Side-chain substitutions in a minibinder against 8-oxo-dGTP diphosphatase

The target, 8-oxo-dGTP diphosphatase from a Dependentiae bacterium (possibly one domain of it): MNTCTVIPYVLAYFTRVYENQEQVLLLYRSNTGFGNNQYGLPGGKINKNETPRQAVIREIKEELGIDVDEKNSILSTFLYFKGASRICMAFVFTITNWDGEPINIEASKHDHLAWYDSHNLPENILPRHALMIKQIQQGIVYAEEGFHSF

The starting design, a helical minibinder of 79 residues: NKIDLDGILSALSEIMYMLQHGVKNEKQLNLTKENLISALKFYAGGTEEEAEKIRKMSKDELKAYVEKLIKKYMKIKNQ

Folding the sequences together gives this model.
């Protein structure tokens, strides 16, 4: 019997309209094992004994220092993808309302945060995060990547 | 001293994805190289000698090298 190990993680898609521009909040990564000098969505791995929704709210507090009520988090898309040695599942939650102003709490891992035009993303964004933002914009609730047809 | 096999394999997978879908110019290629170098140092004891070799690679050479590394660390994991 061969059981698949699946690594679940969560991402937060903060969106707003500012000066007639739809924007997304991105973190600029630094001093990490992967993704340095690239933008990405806030988020992280899901801990034992928490739901994906609880995980995204925890990560938002840890990374951005803001509180989000669970009712203001909407699961917008999934990406199920095959990596080199394991399968990952990304849950992406759209955050529709929050208290306070996001600040860069984990300065040891992120150089800064910035709001970007959601339709003109930075060219150094993590490609899978750009893919998932596009999934949301296109209303794609679920996608698969990295699997081969037989 | 201990290699983080899950970490390096996860990073190599993302780097291969970048090479396949995200590298469209020299700036993006160099960013991908630096991410590979960082991952090797962080997870697997990578050296500056290896880093200098990586910096000189073409995109095709880099892709082949990452495939080789994935194979290497998968073999170690499966022992």

The site on the target consisted largely of loops: Thr32 to Asn36, Ala84 to Arg86, and Glu123 with Asn124. Pro127, Arg128 and Leu131 added helical surface, while Gln38, Phe81 and Glu145 lay in strands.

All structures and changes in binding were computed, and none was measured. Each design was made from the parent sequence, meaning the best one so far, and compared with it. Below, target residues are labelled as such, and all others belong to the binder.

1. A11R replaced a small alanine in helix 1 with a long, positively charged arginine. The starting design could not be placed reliably on the target, so Ala11 had no known partners. Predicted binding was weaker, and alanine stayed. The variant also lacked a reliable placement, leaving no contacts to explain the result.

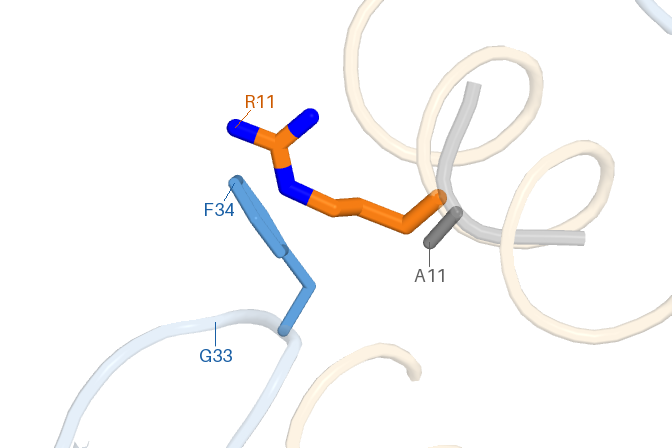
A11R near target Gly33 and Phe34, with the old side chain in gray, the new one in orange and target residues in blue. Only one of the repeated predictions is pictured each time, with dashes for its possible hydrogen bonds; the discussion ignores those that don't recur across predictions.

2. N35S shortened a polar side chain in helix 2, where the partners of Asn35 were likewise unknown. The substitution was predicted to strengthen binding and entered the parent sequence. The binder now took a defined position, with Ser35 hydrogen bonded to target Gln38. A compact hydroxyl may have fitted where the longer amide could not.

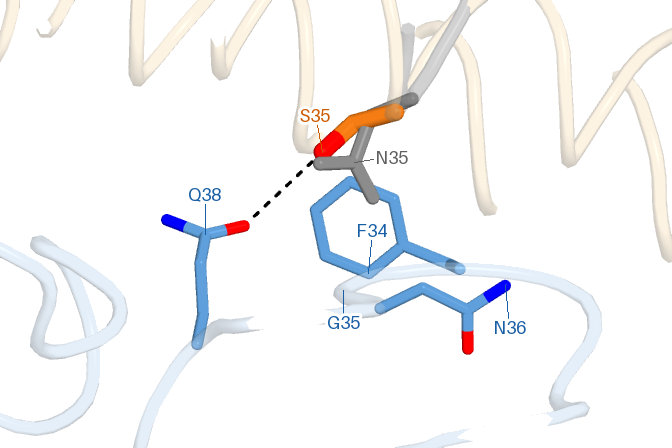
N35S beside target Phe34, Gly35, Asn36 and Gln38.

3. Y17F removed the hydroxyl from a helix 1 ring that rested against target Pro127, Arg128 and Glu145. Predicted affinity rose, and the substitution was kept. Phe17 retained those partners and added target Leu131, suggesting that a less polar ring suited this partly hydrophobic patch. Elsewhere, target Arg86 lost both a salt bridge to Asp6 and a potentially repulsive approach by Lys77.

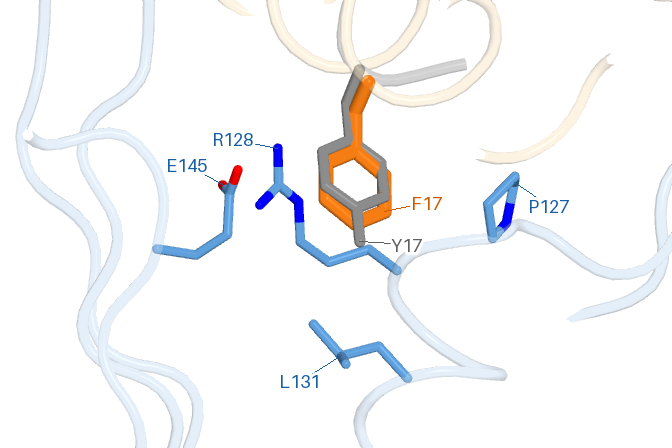
Y17F among target Pro127, Arg128, Leu131 and Glu145.

4. S13G and M74L were made together. Ser13 in helix 1 had touched target Gly83 and hydrogen bonded to the backbone of target Ala84, while Met74 in helix 4 lay against target Ser85. This design was a better predicted binder, and both substitutions were carried forward. Gly13 only grazed target Ala84 and Arg128, and Leu74 still met target Ser85. These contacts did not explain the gain, and neither substitution could be credited alone.

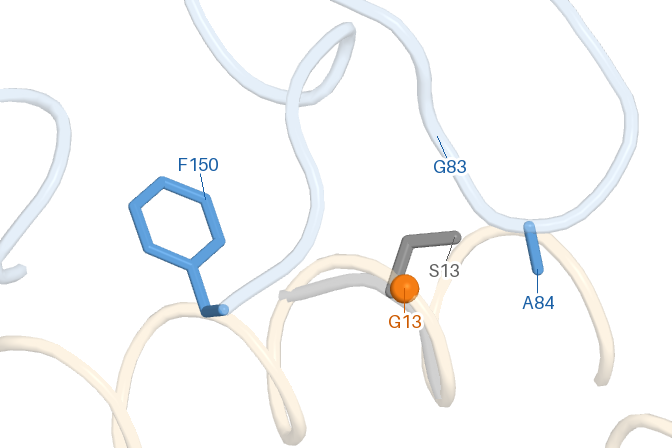
S13G with target Gly83, Ala84 and Phe150.

5. I15T and L31M changed two hydrophobic residues: Ile15 in helix 1, which contacted target Phe34, and Leu31 in helix 2, which contacted target Gln38 and Asn124. The pair was expected to hurt and was dropped. Thr15 scarcely reached target Phe34, and Met31 held only target Asn124. Phe42 also lost target Thr32, although Ser35 gained a hydrogen bond to the backbone of target Gly35. Looser packing was a plausible cause, arising from either substitution or both.

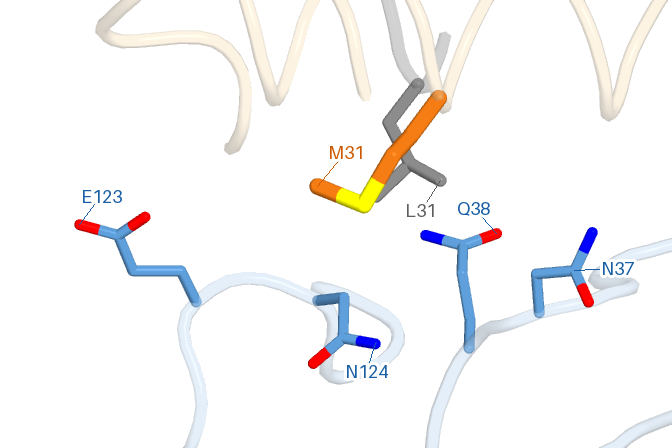
L31M beside target Asn37, Gln38, Glu123 and Asn124.

6. F42Y added a hydroxyl to the helix 2 ring that lay over target Thr32 and Gly33. Predicted binding was essentially unchanged, so the parent sequence kept phenylalanine. Tyr42 covered the same residues, and new contacts from Asp6 to target Arg86 and from Leu31 to target Asn37 brought no evident benefit. The ring common to both side chains probably did the useful work.

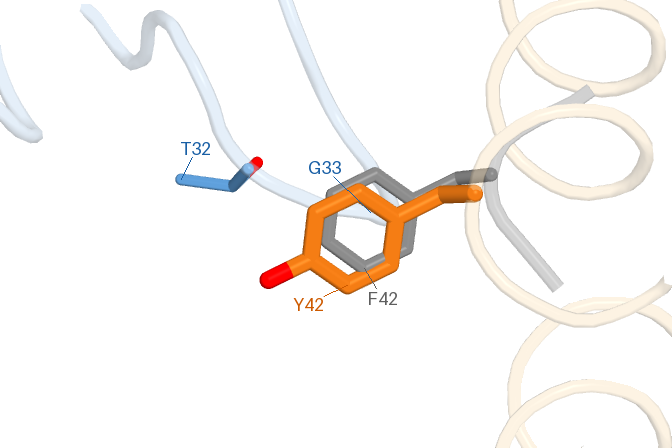
F42Y with target Thr32 and Gly33.

7. F42P exchanged that same ring on target Thr32 and Gly33 for proline. Predicted affinity fell, and Phe42 stayed. Pro42 made no lasting contact with the target. Ala11 also lost target Phe34 and Tyr43 lost target Gly33, although Asp6 gained contact with target Arg86. Proline lacks both a broad aromatic face and the backbone NH used in helical hydrogen bonds, so it may have cost packing and distorted helix 2.

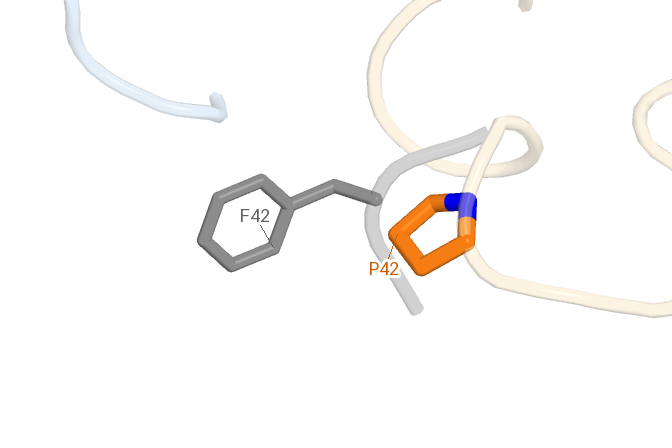
F42P, with the old binder laid onto the new pose and no target residue near enough to draw.

8. E14K reversed a charge in helix 1 and was combined with L31M. Glu14 had lain against target Phe34 and Arg128, forming a salt bridge with the arginine, while Leu31 met target Gln38 and Asn124. Predicted binding was far weaker, and neither substitution was kept. The binder no longer had a dependable position. Placing lysine beside target Arg128 probably turned attraction into repulsion, though this design did not separate that effect from L31M.

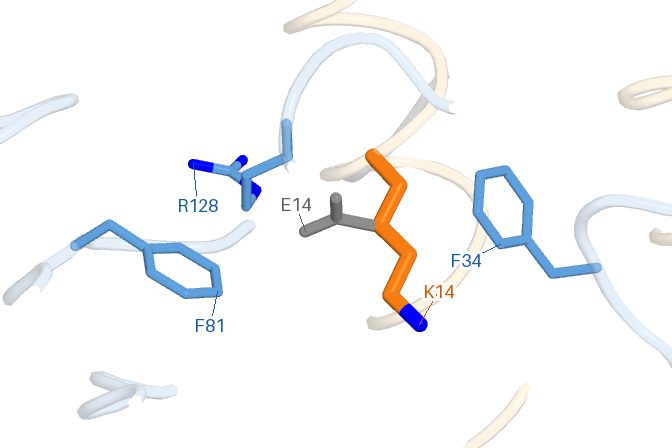
E14K laid onto the parent sequence's pose, with target Phe34, Phe81 and Arg128.

9. L9K put lysine in place of a helix 1 leucine that nestled against target Ala84 and Ser85. The design was a poorer predicted binder and was set aside. Lys9 only brushed target Ala84, Ser85 and Arg86, and a new hydrogen bond from Ser38 to the backbone of target Gly33 did not compensate. A flexible, positive side chain was probably a poor replacement for nonpolar packing on a loop that already carried an arginine.

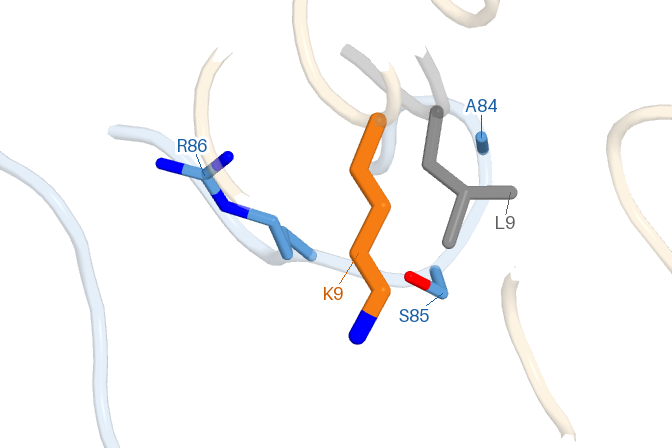
L9K next to target Ala84, Ser85 and Arg86.

10. D6P and I70R altered Asp6 in helix 1, which lightly touched target Arg86, and Ile70 in helix 4, which sat against target Ala84. Together they were predicted to weaken binding, and the parent sequence stood. Pro6 had no stable partner, whereas Arg70 stayed on target Ala84 and hydrogen bonded to its backbone. Met16 also reached target Phe150, and Asn25 and Gln28 reached target Glu123. The added contacts did not account for the outcome, which might have reflected proline in a helix or the loss of a hydrophobic isoleucine.

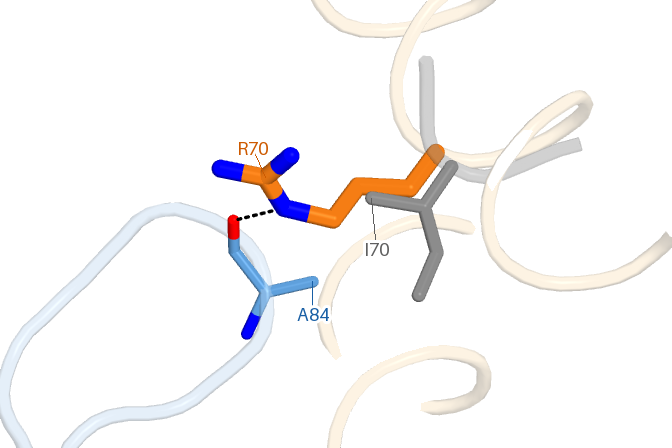
I70R beside target Ala84.

11. E14F offered an aromatic ring in place of the glutamate that touched target Phe34 and paired with target Arg128. Predicted affinity fell sharply, and Glu14 was retained. No reliable bound arrangement emerged. A ring can in principle stack with phenylalanine or arginine, but this single substitution suggested that the site needed the negative charge, the slimmer shape of glutamate, or both.

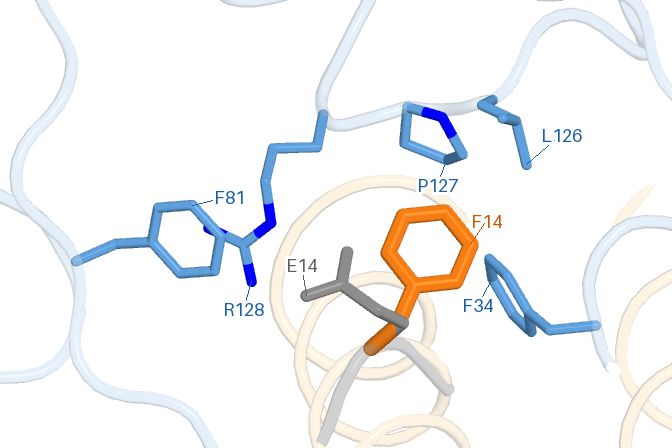
E14F laid onto the parent sequence's pose, with target Phe34, Phe81, Leu126, Pro127 and Arg128.

12. E14Y was paired with A39H. Glu14 had contacted target Phe34 and Arg128, and Ala39 in helix 2 had just reached target Gly33. The combination was expected to hurt greatly and was discarded. Its position was too uncertain for contacts to be assigned. The neutral hydroxyl of tyrosine presumably could not replace the salt bridge, and histidine may also have crowded the target loop.

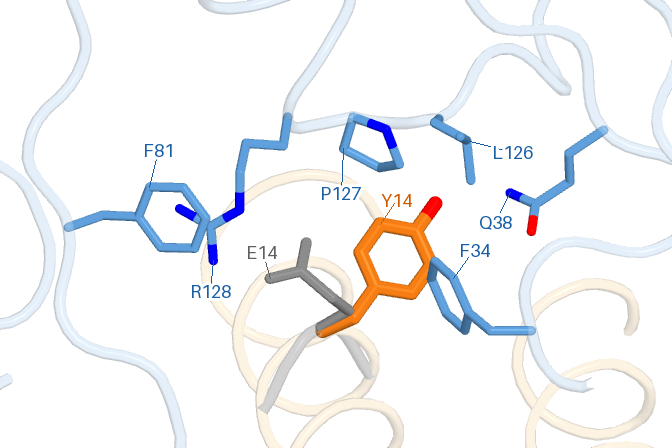
E14Y laid onto the parent sequence's pose, with target Phe34, Gln38, Phe81, Leu126, Pro127 and Arg128.

13. F17Y and Q20K both lay in helix 1. Phe17 had covered target Pro127, Arg128, Leu131 and Glu145, while Gln20 skimmed target Glu145 and Phe150. Predicted affinity stayed about level, and neither substitution was adopted. Tyr17 lost target Leu131, Lys20 had no persistent partner, and Leu31 gained target Asn37. The advantage of phenylalanine in design 3 may therefore have depended on the surrounding sequence, or been masked here by Q20K.

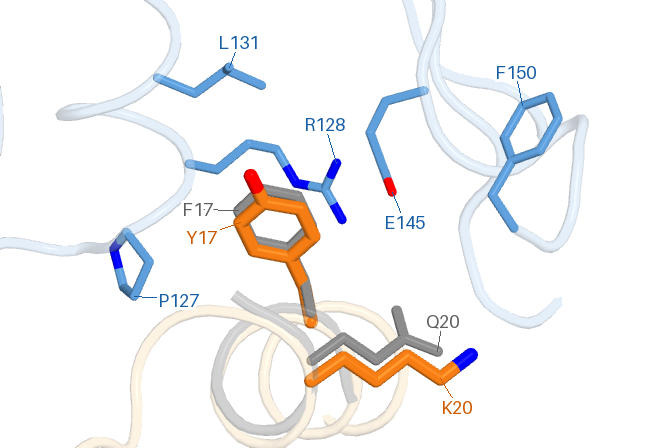
F17Y and Q20K with target Pro127, Arg128, Leu131, Glu145 and Phe150.

14. L9R introduced arginine where leucine rested on target Ala84 and Ser85. It was predicted to weaken binding severely, so Leu9 remained. Arg9 made only glancing contact with those residues. As with lysine, lost packing and a positive charge near target Arg86 were likely causes, but the contacts did not show why arginine cost more.

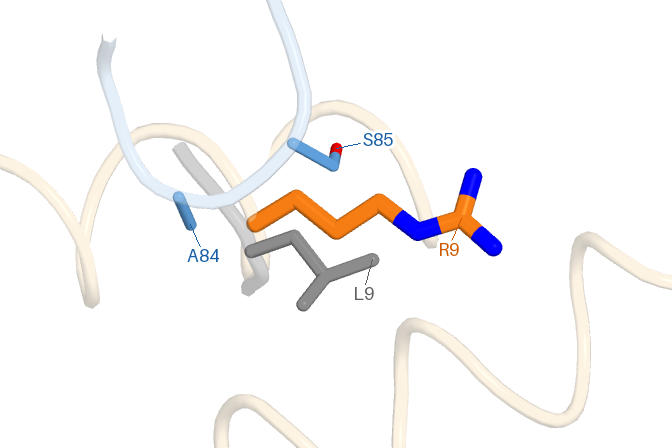
L9R next to target Ala84 and Ser85.

15. E14W placed the largest aromatic side chain where glutamate met target Phe34 and formed its salt bridge with target Arg128. The result was a far poorer predicted binder, and it was not kept. It could not be positioned with confidence. Every replacement tried for Glu14 had removed the negative charge, making loss of the salt bridge the simplest shared explanation.

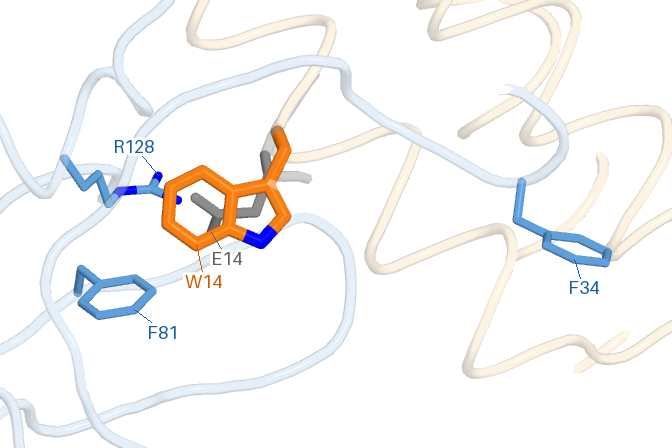
E14W with target Phe34, Phe81 and Arg128.

16. S10D added a negative charge to helix 1, at a serine with no consistent target contact. Predicted binding was stronger, and Asp10 joined the parent sequence. It formed a salt bridge with target Arg86, and Asp6 now settled against the same arginine. An unused position had apparently become a charge partner for this loop.

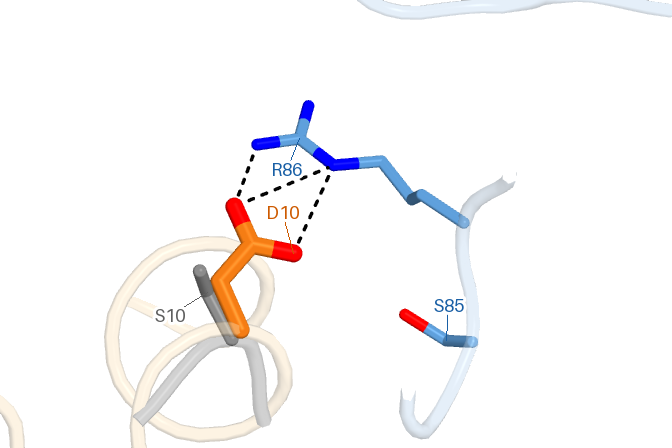
S10D beside target Ser85 and Arg86.

17. M18G and A39I removed one side chain and enlarged another. Met18 in helix 1 had spanned target Phe34 and Pro127, while Ala39 grazed target Gly33. Predicted affinity fell, and both were dropped. Gly18 hardly reached target Pro127, and Ile39 still only grazed target Gly33. Ile15 lost target Phe34, Leu31 lost target Gln38, and Gln28 lost a hydrogen bond to the backbone of target Glu123. Glycine may have left a gap or loosened the helix, though the bulk of Ile39 could also have contributed.

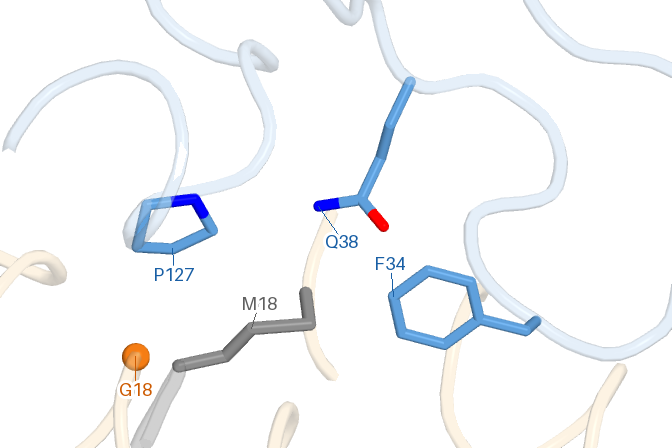
M18G among target Phe34, Gln38 and Pro127.

18. M18A and L31I trimmed the methionine on target Phe34 and Pro127 and reshaped the leucine on target Gln38 and Asn124. The pair was expected to help, and both were kept. Ala18 still rested on target Pro127, Ile31 retained the partners of leucine, and Lys27 gained a salt bridge with target Glu123. Ile15 and Gln28 lost the same contacts as in design 17, so those appeared dispensable. Alanine may have preserved packing and helix stability that glycine could not, but neither substitution was tested alone.

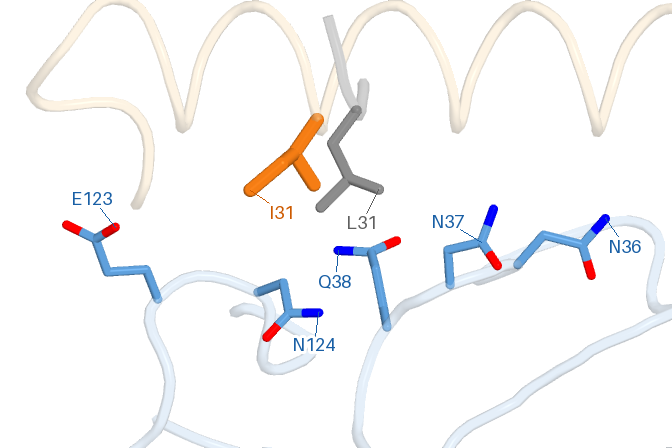
L31I beside target Asn36, Asn37, Gln38, Glu123 and Asn124.

Design 18 was the best overall, carrying S10D, S13G, Y17F, M18A, L31I, N35S and M74L. It was a far better predicted binder than the starting design, and its interface was modelled with confidence.

The final sequence: NKIDLDGILDALGEIMFALQHGVKNEKQLNITKESLISALKFYAGGTEEEAEKIRKMSKDELKAYVEKLIKKYLKIKNQ

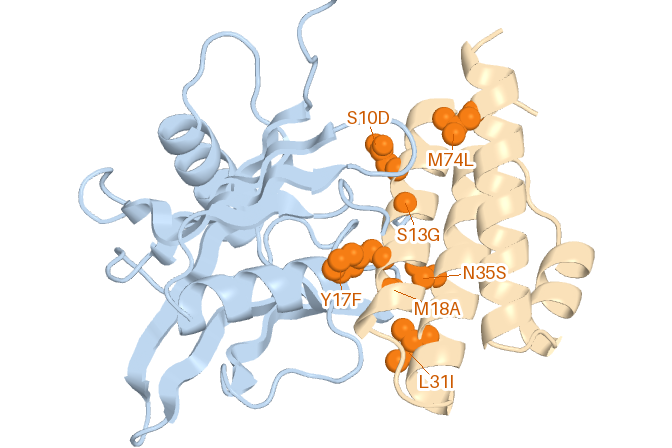
The whole final complex, with the target in pale blue, the binder in pale orange and the side chains that differ from the start as orange spheres.

Against this target, the predictions favored acidic side chains on helix 1 facing the arginines of the site: Glu14 for target Arg128, and Asp10 with Asp6 for target Arg86. Around them they favored nonpolar packing, with Leu9 on target Ala84 and Ser85 and an aromatic ring at position 17 over target Pro127 and Arg128. Small alanines sufficed at positions 11 and 18, against target Phe34 and Pro127 respectively.

On helix 2, the predictions favored a small hydrogen-bonding residue, Ser35, at target Gln38, and either phenylalanine or tyrosine at position 42 over target Thr32 and Gly33. Other contacts in the final model were not tested in isolation. These included Lys27 with target Glu123, Ile31 with target Gln38 and Asn124, hydrogen bonds from Ser38 and the Ala39 backbone to target Gly33, and the helix 4 residues Ile70 and Leu74 on target Ala84 and Ser85.

The predictions argued most strongly against replacing Glu14 or putting a positive charge at position 9. They also disfavored proline at position 42, arginine at position 11 in the starting sequence and, less certainly, glycine at position 18 and methionine at position 31.